The nanobody covers a largely acidic surface of a DUF7716 domain-containing protein from Gammaproteobacteria, spanning a loop rich in aspartate and glutamate, a short strand, a hydrophobic patch on a helix and the C-terminal end. All structures and binding effects described here are model predictions, and experiments might show something different.

Target sequence: MKLINVITDRSSLDESYTIYATTPWTKNSECVVEYEPDDGALPDAAKINGMKYFIEVFLLNEFVEGWLANSNVKPSDEEICQRVIYYAQNDA

Starting nanobody: QLQLVESGGGLVQAGGSLRLSCTASGSTRSMGWFRQGPGKEREFVAYILVSNGRTYYADSVKGRFTISRDNAKNTLYLQMNSLKSEDTAVYYCAARPSPDTYGHVWGKGTRVTVSS

Predicted complex (target, then binder):
């Protein structure tokens, strides 16, 4: 799955799951959405594909909801994706 | 090695209250509470970002549960009010110590049982 598509379709994701993505993170990064293992390690699908922790789904949803509520202009899917990547790199 | 120790679980009647505590042995960037009922996957309950104090709640607990943190004591709290039988679970404290970690450090959990 591409990161931009997962972020765009975020409402369909299980909020208790986590997004893992290939670095450096871009809109075209490959990603998986997986249950975080009890030991805090990478899930097997992320390990096999060389992916790193990106963001929890619940945090993604709450961050984007808050950002959109304060925006006067509806951002594009690409703008949302870029803002989420920035948040994951610097704030989350 | 960051370690988390939960306390405060127990048996309580529906409509009652409990306060959970979690003490961290070191610095954290974010902390939260998750819970796991029998035969279910662990689910998100509440979360706090240490840097800016923003809090997040699962829809099922909004208005009933409050997450807070005492920075001086490195202690996370969950105040649980108006408890329901569906809140019965093992509650886990979780923390991310730095951005370089691949996931959370998890506590051993504390059991909460809500009886009718």
């Amino acid at each position: 799955m591409k990161l931009i598509n997962v972020i765009t379709d975020r409402s369909s994701l299980d909020e208790s799951y986590t997004i893992y993505a290939t670095t450096p993170w871009t809109k075209n990064s490959e990603c998986v959405v997986e249950y975080e293992p009890d030991d805090g390690a990478l899930p097997d699908a992320a390990k096999i594909n060389g992916m790193k922790y990106f963001i929890e789904v619940f945090l993604l949803n709450e961050f984007v909801e808050g950002w959109l509520a304060n925006s006067n202009v509806k951002p594009s899917d690409e703008e949302i994706c870029q803002r989420v990547i920035y948040y994951a790199q610097n704030d989350a | 090695q960051l370690q988390l120790v939960e306390s405060g679980g127990g048996l309580v009647q529906a409509g009652g209250s409990l306060r959970l505590s979690c003490t961290a042995s070191g610095s954290t960037r974010s902390m939260g509470w998750f819970r796991q009922g029998p035969g279910k996957e662990r689910e998100f309950v509440a979360y706090i970002l240490v840097s800016n104090g923003r809090t997040y709640y699962a829809d099922s607990v909004k208005g009933r549960f409050t997450i807070s943190r005492d920075n001086a004591k490195n202690t996370l709290y969950l105040q649980m009010n108006s408890l329901k039988s569906e809140d019965t679970a093992v509650y886990y404290c979780a923390a991310r110590p730095s951005p370089d970690t691949y996931g959370h450090v998890w506590g051993k959990g504390t059991r909460v049982t809500v009886s009718s």

Numbering is sequential along each chain and follows no antibody scheme. Mutations are always in the binder, and each variant is made from and compared with the working design, the best so far.

Leu49Met replaces a leucine that rests against target Tyr87. Predicted binding is stronger, and the mutation is kept. Met49 only grazes target Leu59 and Asp91, while binder Arg29 leaves target Ala92 for a salt bridge with Asp91. The benefit may come from this rearrangement around a more flexible side chain.

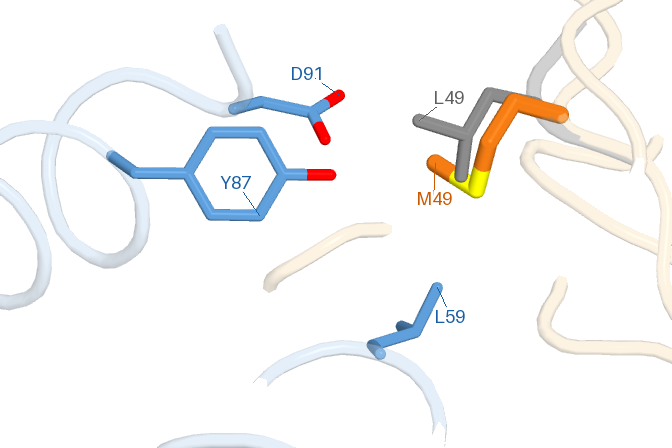
Leu49Met, with the old side chain in gray, the new one in orange and target Leu59, Tyr87 and Asp91 in blue. Only one of the repeated predictions is pictured each time, with dashes for its possible hydrogen bonds; a bond that most other predictions lack is treated as absent in the text.

Arg29Tyr/Met49Lys/Ser51Gly changes that salt-bridging arginine, the lightly engaged methionine and a serine with no stable target contact. The calculation strongly disfavors the variant. No reliable binding mode emerges, and the three effects cannot be separated here.

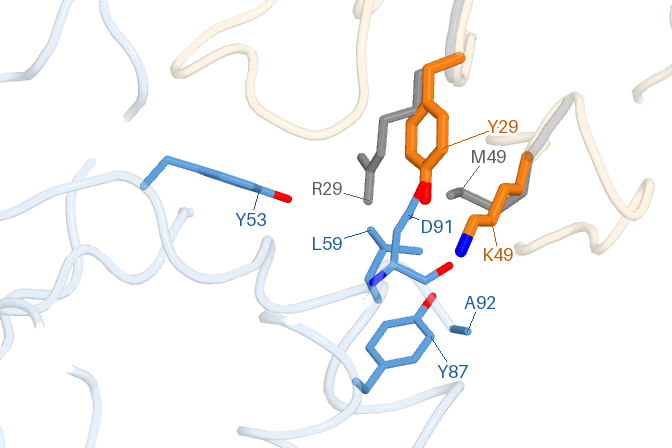
Met49Lys and Arg29Tyr overlaid on the earlier pose, with target Leu59, Tyr87 and Asp91.

Tyr56Trp enlarges a ring that lies against target Leu59 and Glu62. Predicted affinity falls sharply. The binder can no longer be placed with confidence, possibly because the indole is too bulky to fit beside this helix.

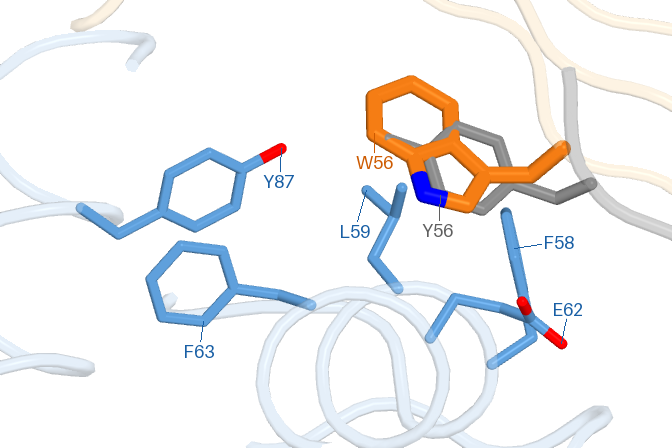
Tyr56Trp with target Phe58, Leu59, Glu62 and Phe63.

Arg29Tyr alone replaces the salt-bridge partner of target Asp91. Predicted binding is much weaker, with no well-defined complex. Loss of the charge pair is a plausible cause in this background, and this mutation could suffice to explain the earlier triple variant.

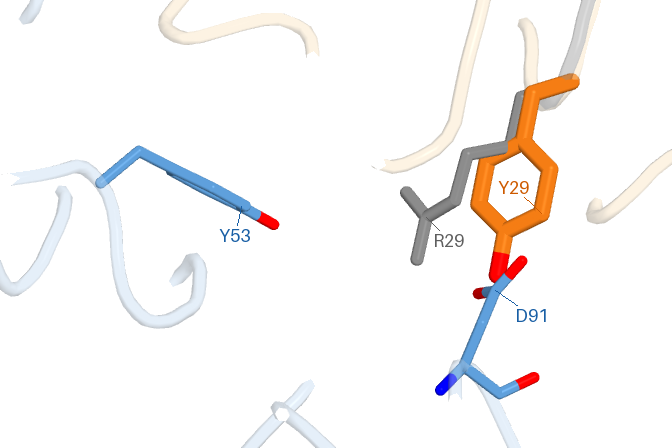
Arg29Tyr overlaid on the earlier pose, with target Tyr53 and Asp91.

Arg29Tyr/Asn52Ser/Pro99Arg combines the same mutation with changes to two residues that lack a persistent target contact. Predicted affinity rises, and all three enter the working design. Tyr29 just brushes target Asp91, and Ser52 makes no lasting contact. Arg99 lies against target Trp25 and Tyr53 and hydrogen-bonds to the backbone of Tyr53, Phe54 and Ala88. These additions may outweigh the loss of the salt bridge and of hydrogen bonds to target Tyr17 and Tyr35, although the variant does not isolate Pro99Arg.

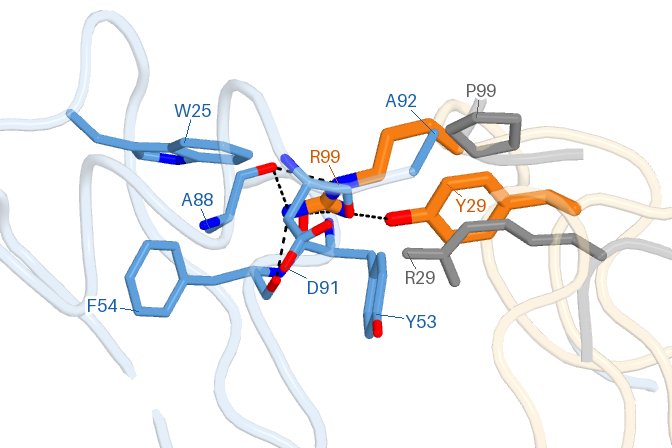
Pro99Arg and Arg29Tyr with target Trp25, Tyr53, Phe54, Ala88 and Asp91.

Arg99Ser shortens the side chain that makes those bonds to the target backbone. It is predicted to destabilize the complex greatly, leaving no dependable pose. Serine probably cannot reach the same carbonyls, which supports an anchoring role for Arg99.

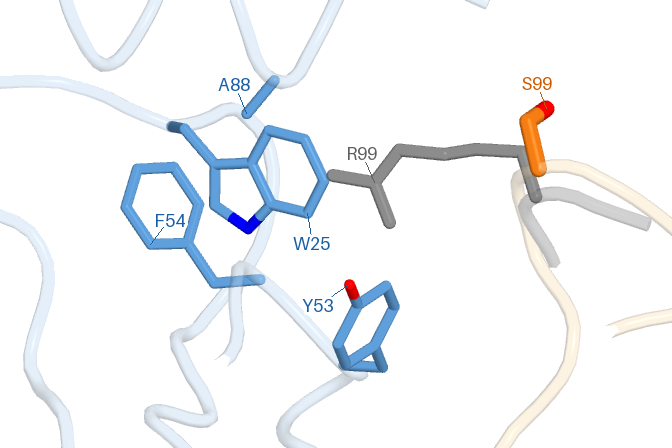
Arg99Ser overlaid on the earlier pose, with target Trp25, Tyr53, Phe54 and Ala88.

Tyr102Asp puts a small acidic residue in place of a ring that contacts target Ala41 and Leu42. Predicted binding is much stronger, and this becomes the working design. Asp102 touches the same two residues, binder Trp106 gains packing against target Glu36, and Arg99 loses its bond to the target Tyr53 backbone. The contacts do not explain so large a gain, though a short polar side chain may sit more comfortably beside this loop.

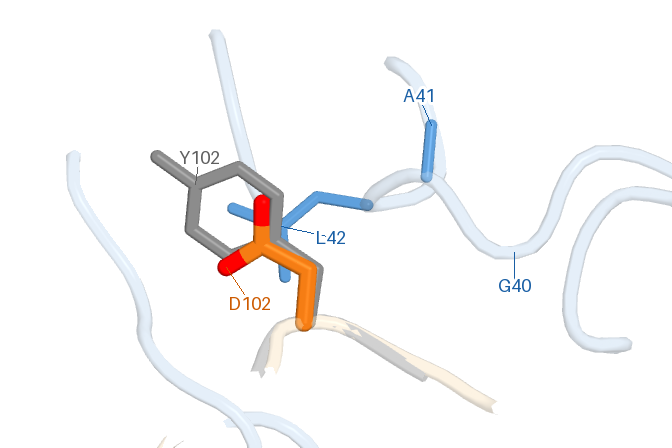
Tyr102Asp with target Gly40, Ala41 and Leu42.

Arg99Pro/Asp102Tyr/Gly103Pro restores two starting residues and adds a proline. Beforehand, Arg99 engages target Tyr53, Phe54 and Ala88, Asp102 touches Ala41 and Leu42, and Gly103 shares a backbone hydrogen bond with target Gly40. Predicted affinity falls steeply. The binder shifts pose, placing Pro99 on target Gly66, Tyr102 on Arg83 and Tyr87, and Pro103 on Tyr87 and Asp91. Proline restricts the backbone and lacks an amide hydrogen, but either reversion could also be responsible.

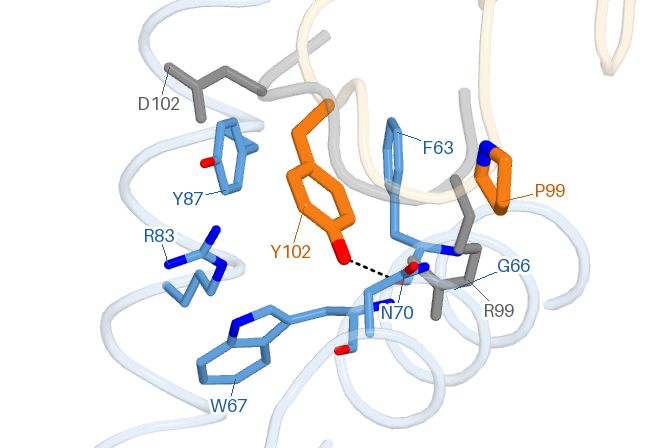
Arg99Pro and Asp102Tyr with target Gly66, Arg83 and Tyr87, the old binder overlaid on the variant's pose.

Arg96Ile replaces an arginine that leans on target Tyr53 and forms a salt bridge with Glu56. It is strongly disfavored by the calculation. Ile96 still meets Tyr53, but the salt bridge disappears, as do hydrogen bonds from binder Phe44 to target Ser16 and from binder Trp106 to target Glu36. Binder His104 now bonds to Glu56, apparently a poor substitute for the arginine's charge.

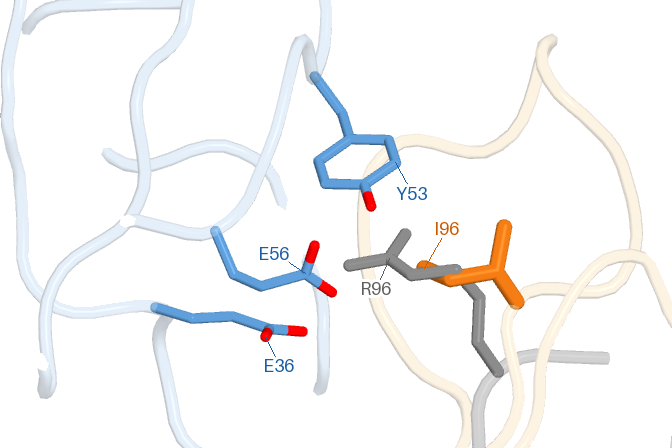
Arg96Ile with target Glu36, Tyr53 and Glu56.

Asp102Val exchanges the aspartate beside target Ala41 and Leu42 for a hydrophobic residue of similar size. Predicted binding is weaker. Valine retains both contacts, suggesting that small size is not enough and that polarity, charge or backbone preference also matters.

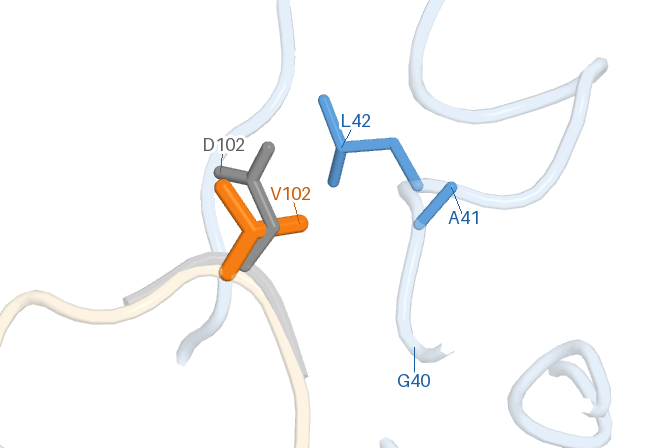
Asp102Val with target Gly40, Ala41 and Leu42.

Asp102Phe introduces an aromatic ring at the same loop contact. The result is a large fall in predicted affinity. The binder adopts another pose, with Phe102 among target Phe63, Val64, Trp67, Arg83, Val84 and Tyr87. A large nonpolar group may prefer that patch at the expense of the original interface.

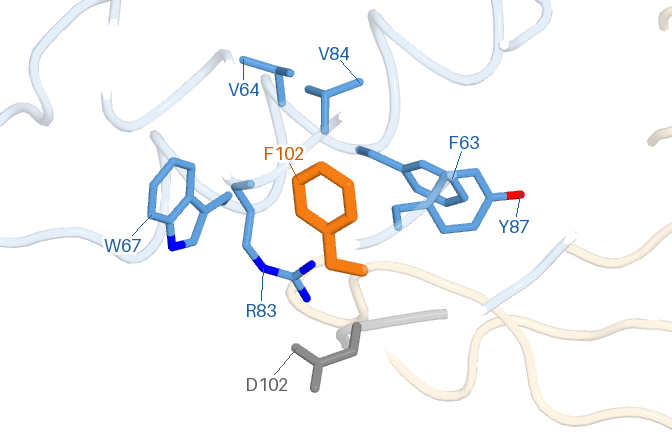
Asp102Phe with target Phe63, Trp67, Arg83 and Tyr87, the old binder overlaid on the variant's pose.

Asp102Met offers target Ala41 and Leu42 a flexible hydrophobic chain in place of the aspartate. This is predicted to destabilize the complex severely. The pose again changes, bringing Met102 against target Phe63, Val64, Trp67 and Arg83, as well as Val84, so the shift seems to follow hydrophobic bulk more than aromaticity.

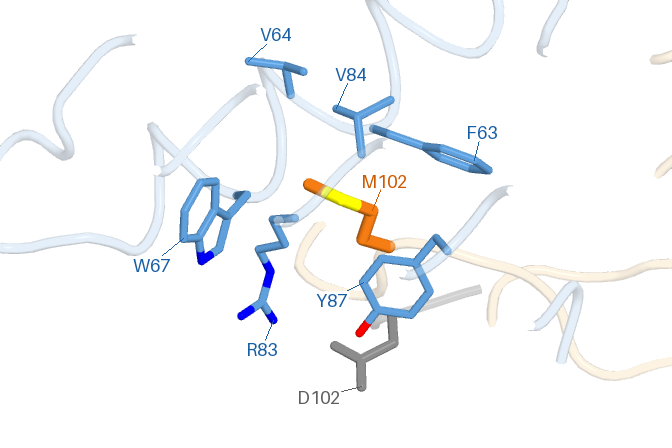
Asp102Met with target Phe63, Trp67, Arg83 and Val84, the old binder overlaid on the variant's pose.

His104Thr alters a residue that rests on target Glu36 and hydrogen-bonds to it through both backbone and side chain. Predicted binding is far weaker. Thr104 preserves the bonds but loses the packing, and binder Glu41, Arg42 and Phe44 give up interactions with target Tyr35, Glu36 and Ser16, respectively. Binder Arg54 also approaches the like-charged target Arg83. The imidazole probably helps seat the wider interface.

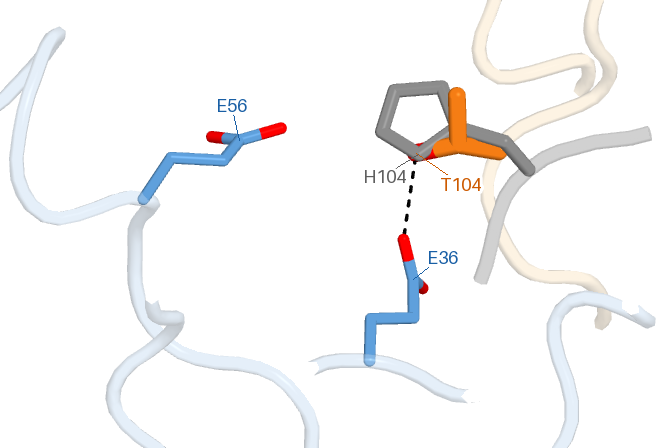
His104Thr with target Glu36 and Glu56.

Arg99Trp replaces the arginine that contacts target Tyr53 and bonds to the backbone of Phe54 and Ala88. Predicted affinity falls. Trp99 merely skims target Tyr53, Ala88 and Gln89, suggesting that bulk cannot replace the hydrogen bonds.

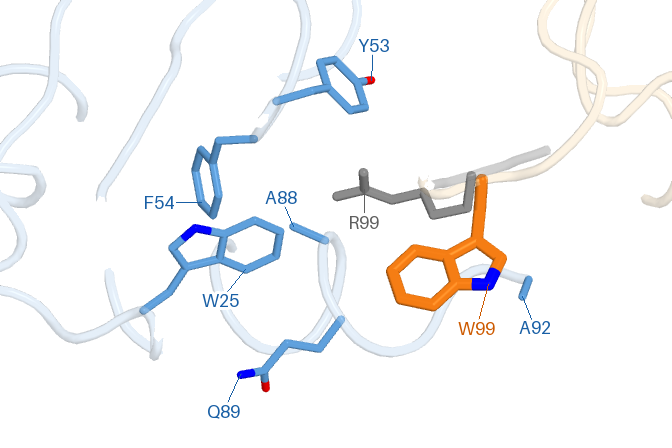
Arg99Trp with target Tyr53, Phe54, Ala88 and Gln89.

Arg96Tyr places a neutral ring where arginine meets target Tyr53 and Glu56. The calculation disfavors it heavily and yields no trustworthy pose. As with isoleucine, the missing positive charge opposite Glu56 is a likely cause.

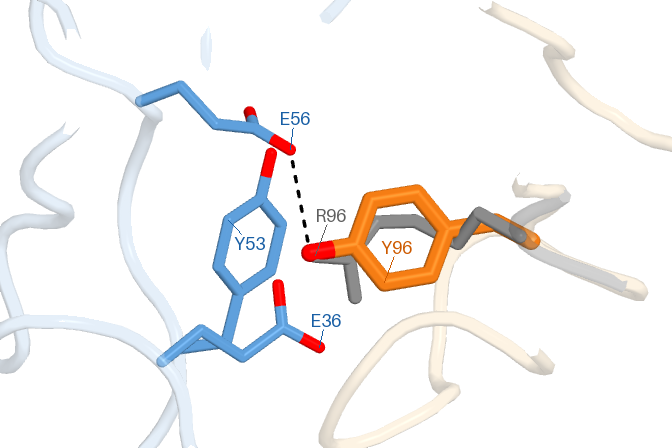
Arg96Tyr overlaid on the earlier pose, with target Glu36, Tyr53 and Glu56.

Tyr47Phe removes the hydroxyl from a residue lying against target Phe58 and Leu59. The mutation is predicted to destabilize the complex. Phe47 keeps only the Phe58 contact, while binder His104 picks up target Glu56. The hydroxyl may supply the reach needed to cover Leu59.

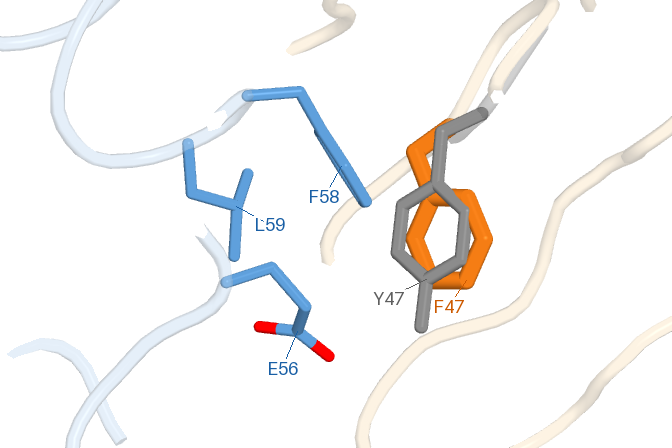
Tyr47Phe with target Glu56, Phe58 and Leu59.

Arg99Lys substitutes another long cation at the site formed by target Tyr53, Phe54 and Ala88. Predicted binding is essentially unchanged, and the working design keeps arginine. Lys99 bonds to the target Ala88 backbone and contacts Asp91, so a long, positively charged donor appears sufficient.

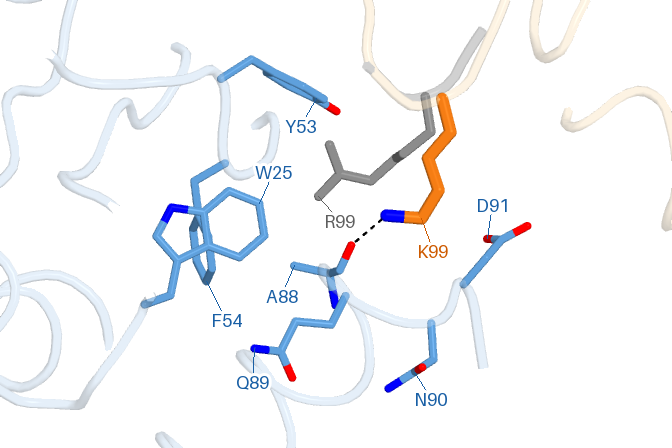
Arg99Lys with target Tyr53, Phe54, Ala88 and Asp91.

The best design overall carries Arg29Tyr/Leu49Met/Asn52Ser/Pro99Arg/Tyr102Asp. Its interface is confidently modelled, and its predicted binding is much stronger than that of the starting nanobody.

Final sequence: QLQLVESGGGLVQAGGSLRLSCTASGSTYSMGWFRQGPGKEREFVAYIMVSSGRTYYADSVKGRFTISRDNAKNTLYLQMNSLKSEDTAVYYCAARPSRDTDGHVWGKGTRVTVSS

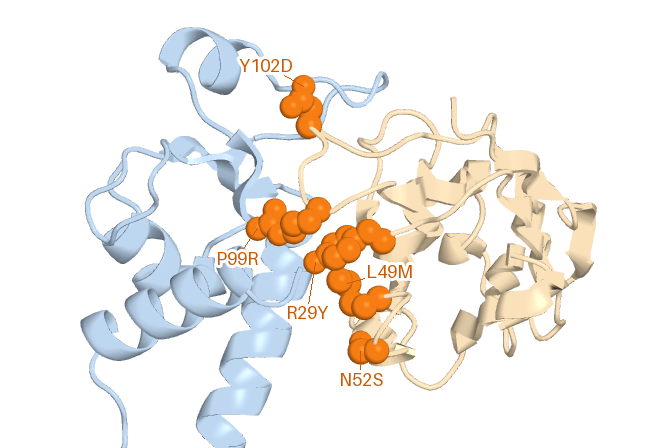
The final complex, with the target in pale blue, the binder in pale orange and side chains that differ from the start as orange spheres.

Against this target, the predictions favor a binder with two long positive side chains: arginine at 96 to pair with target Glu56, and arginine or lysine at 99 to reach the target backbone at Ala88. Along the target's acidic loop, they favor aspartate at 102 and histidine at 104, with binder Gly103, Trp106 and Arg42 supplying further polar contacts to target Gly40, Glu36 and Asp38, respectively. The target helix bearing Phe58, Leu59 and Glu62 is best covered by binder Tyr47, Met49 and Tyr56, alongside the unvaried Phe34 and Phe44.

The predictions disfavor uncharged replacements at 96 or 99, hydrophobic and especially bulky residues at 102, threonine at 104, tryptophan at 56 and loss of the hydroxyl at 47. Tyrosine at 29 is costly when introduced alone and is tolerated alongside Ser52 and Arg99, so its presence in the best design is no evidence that it helps.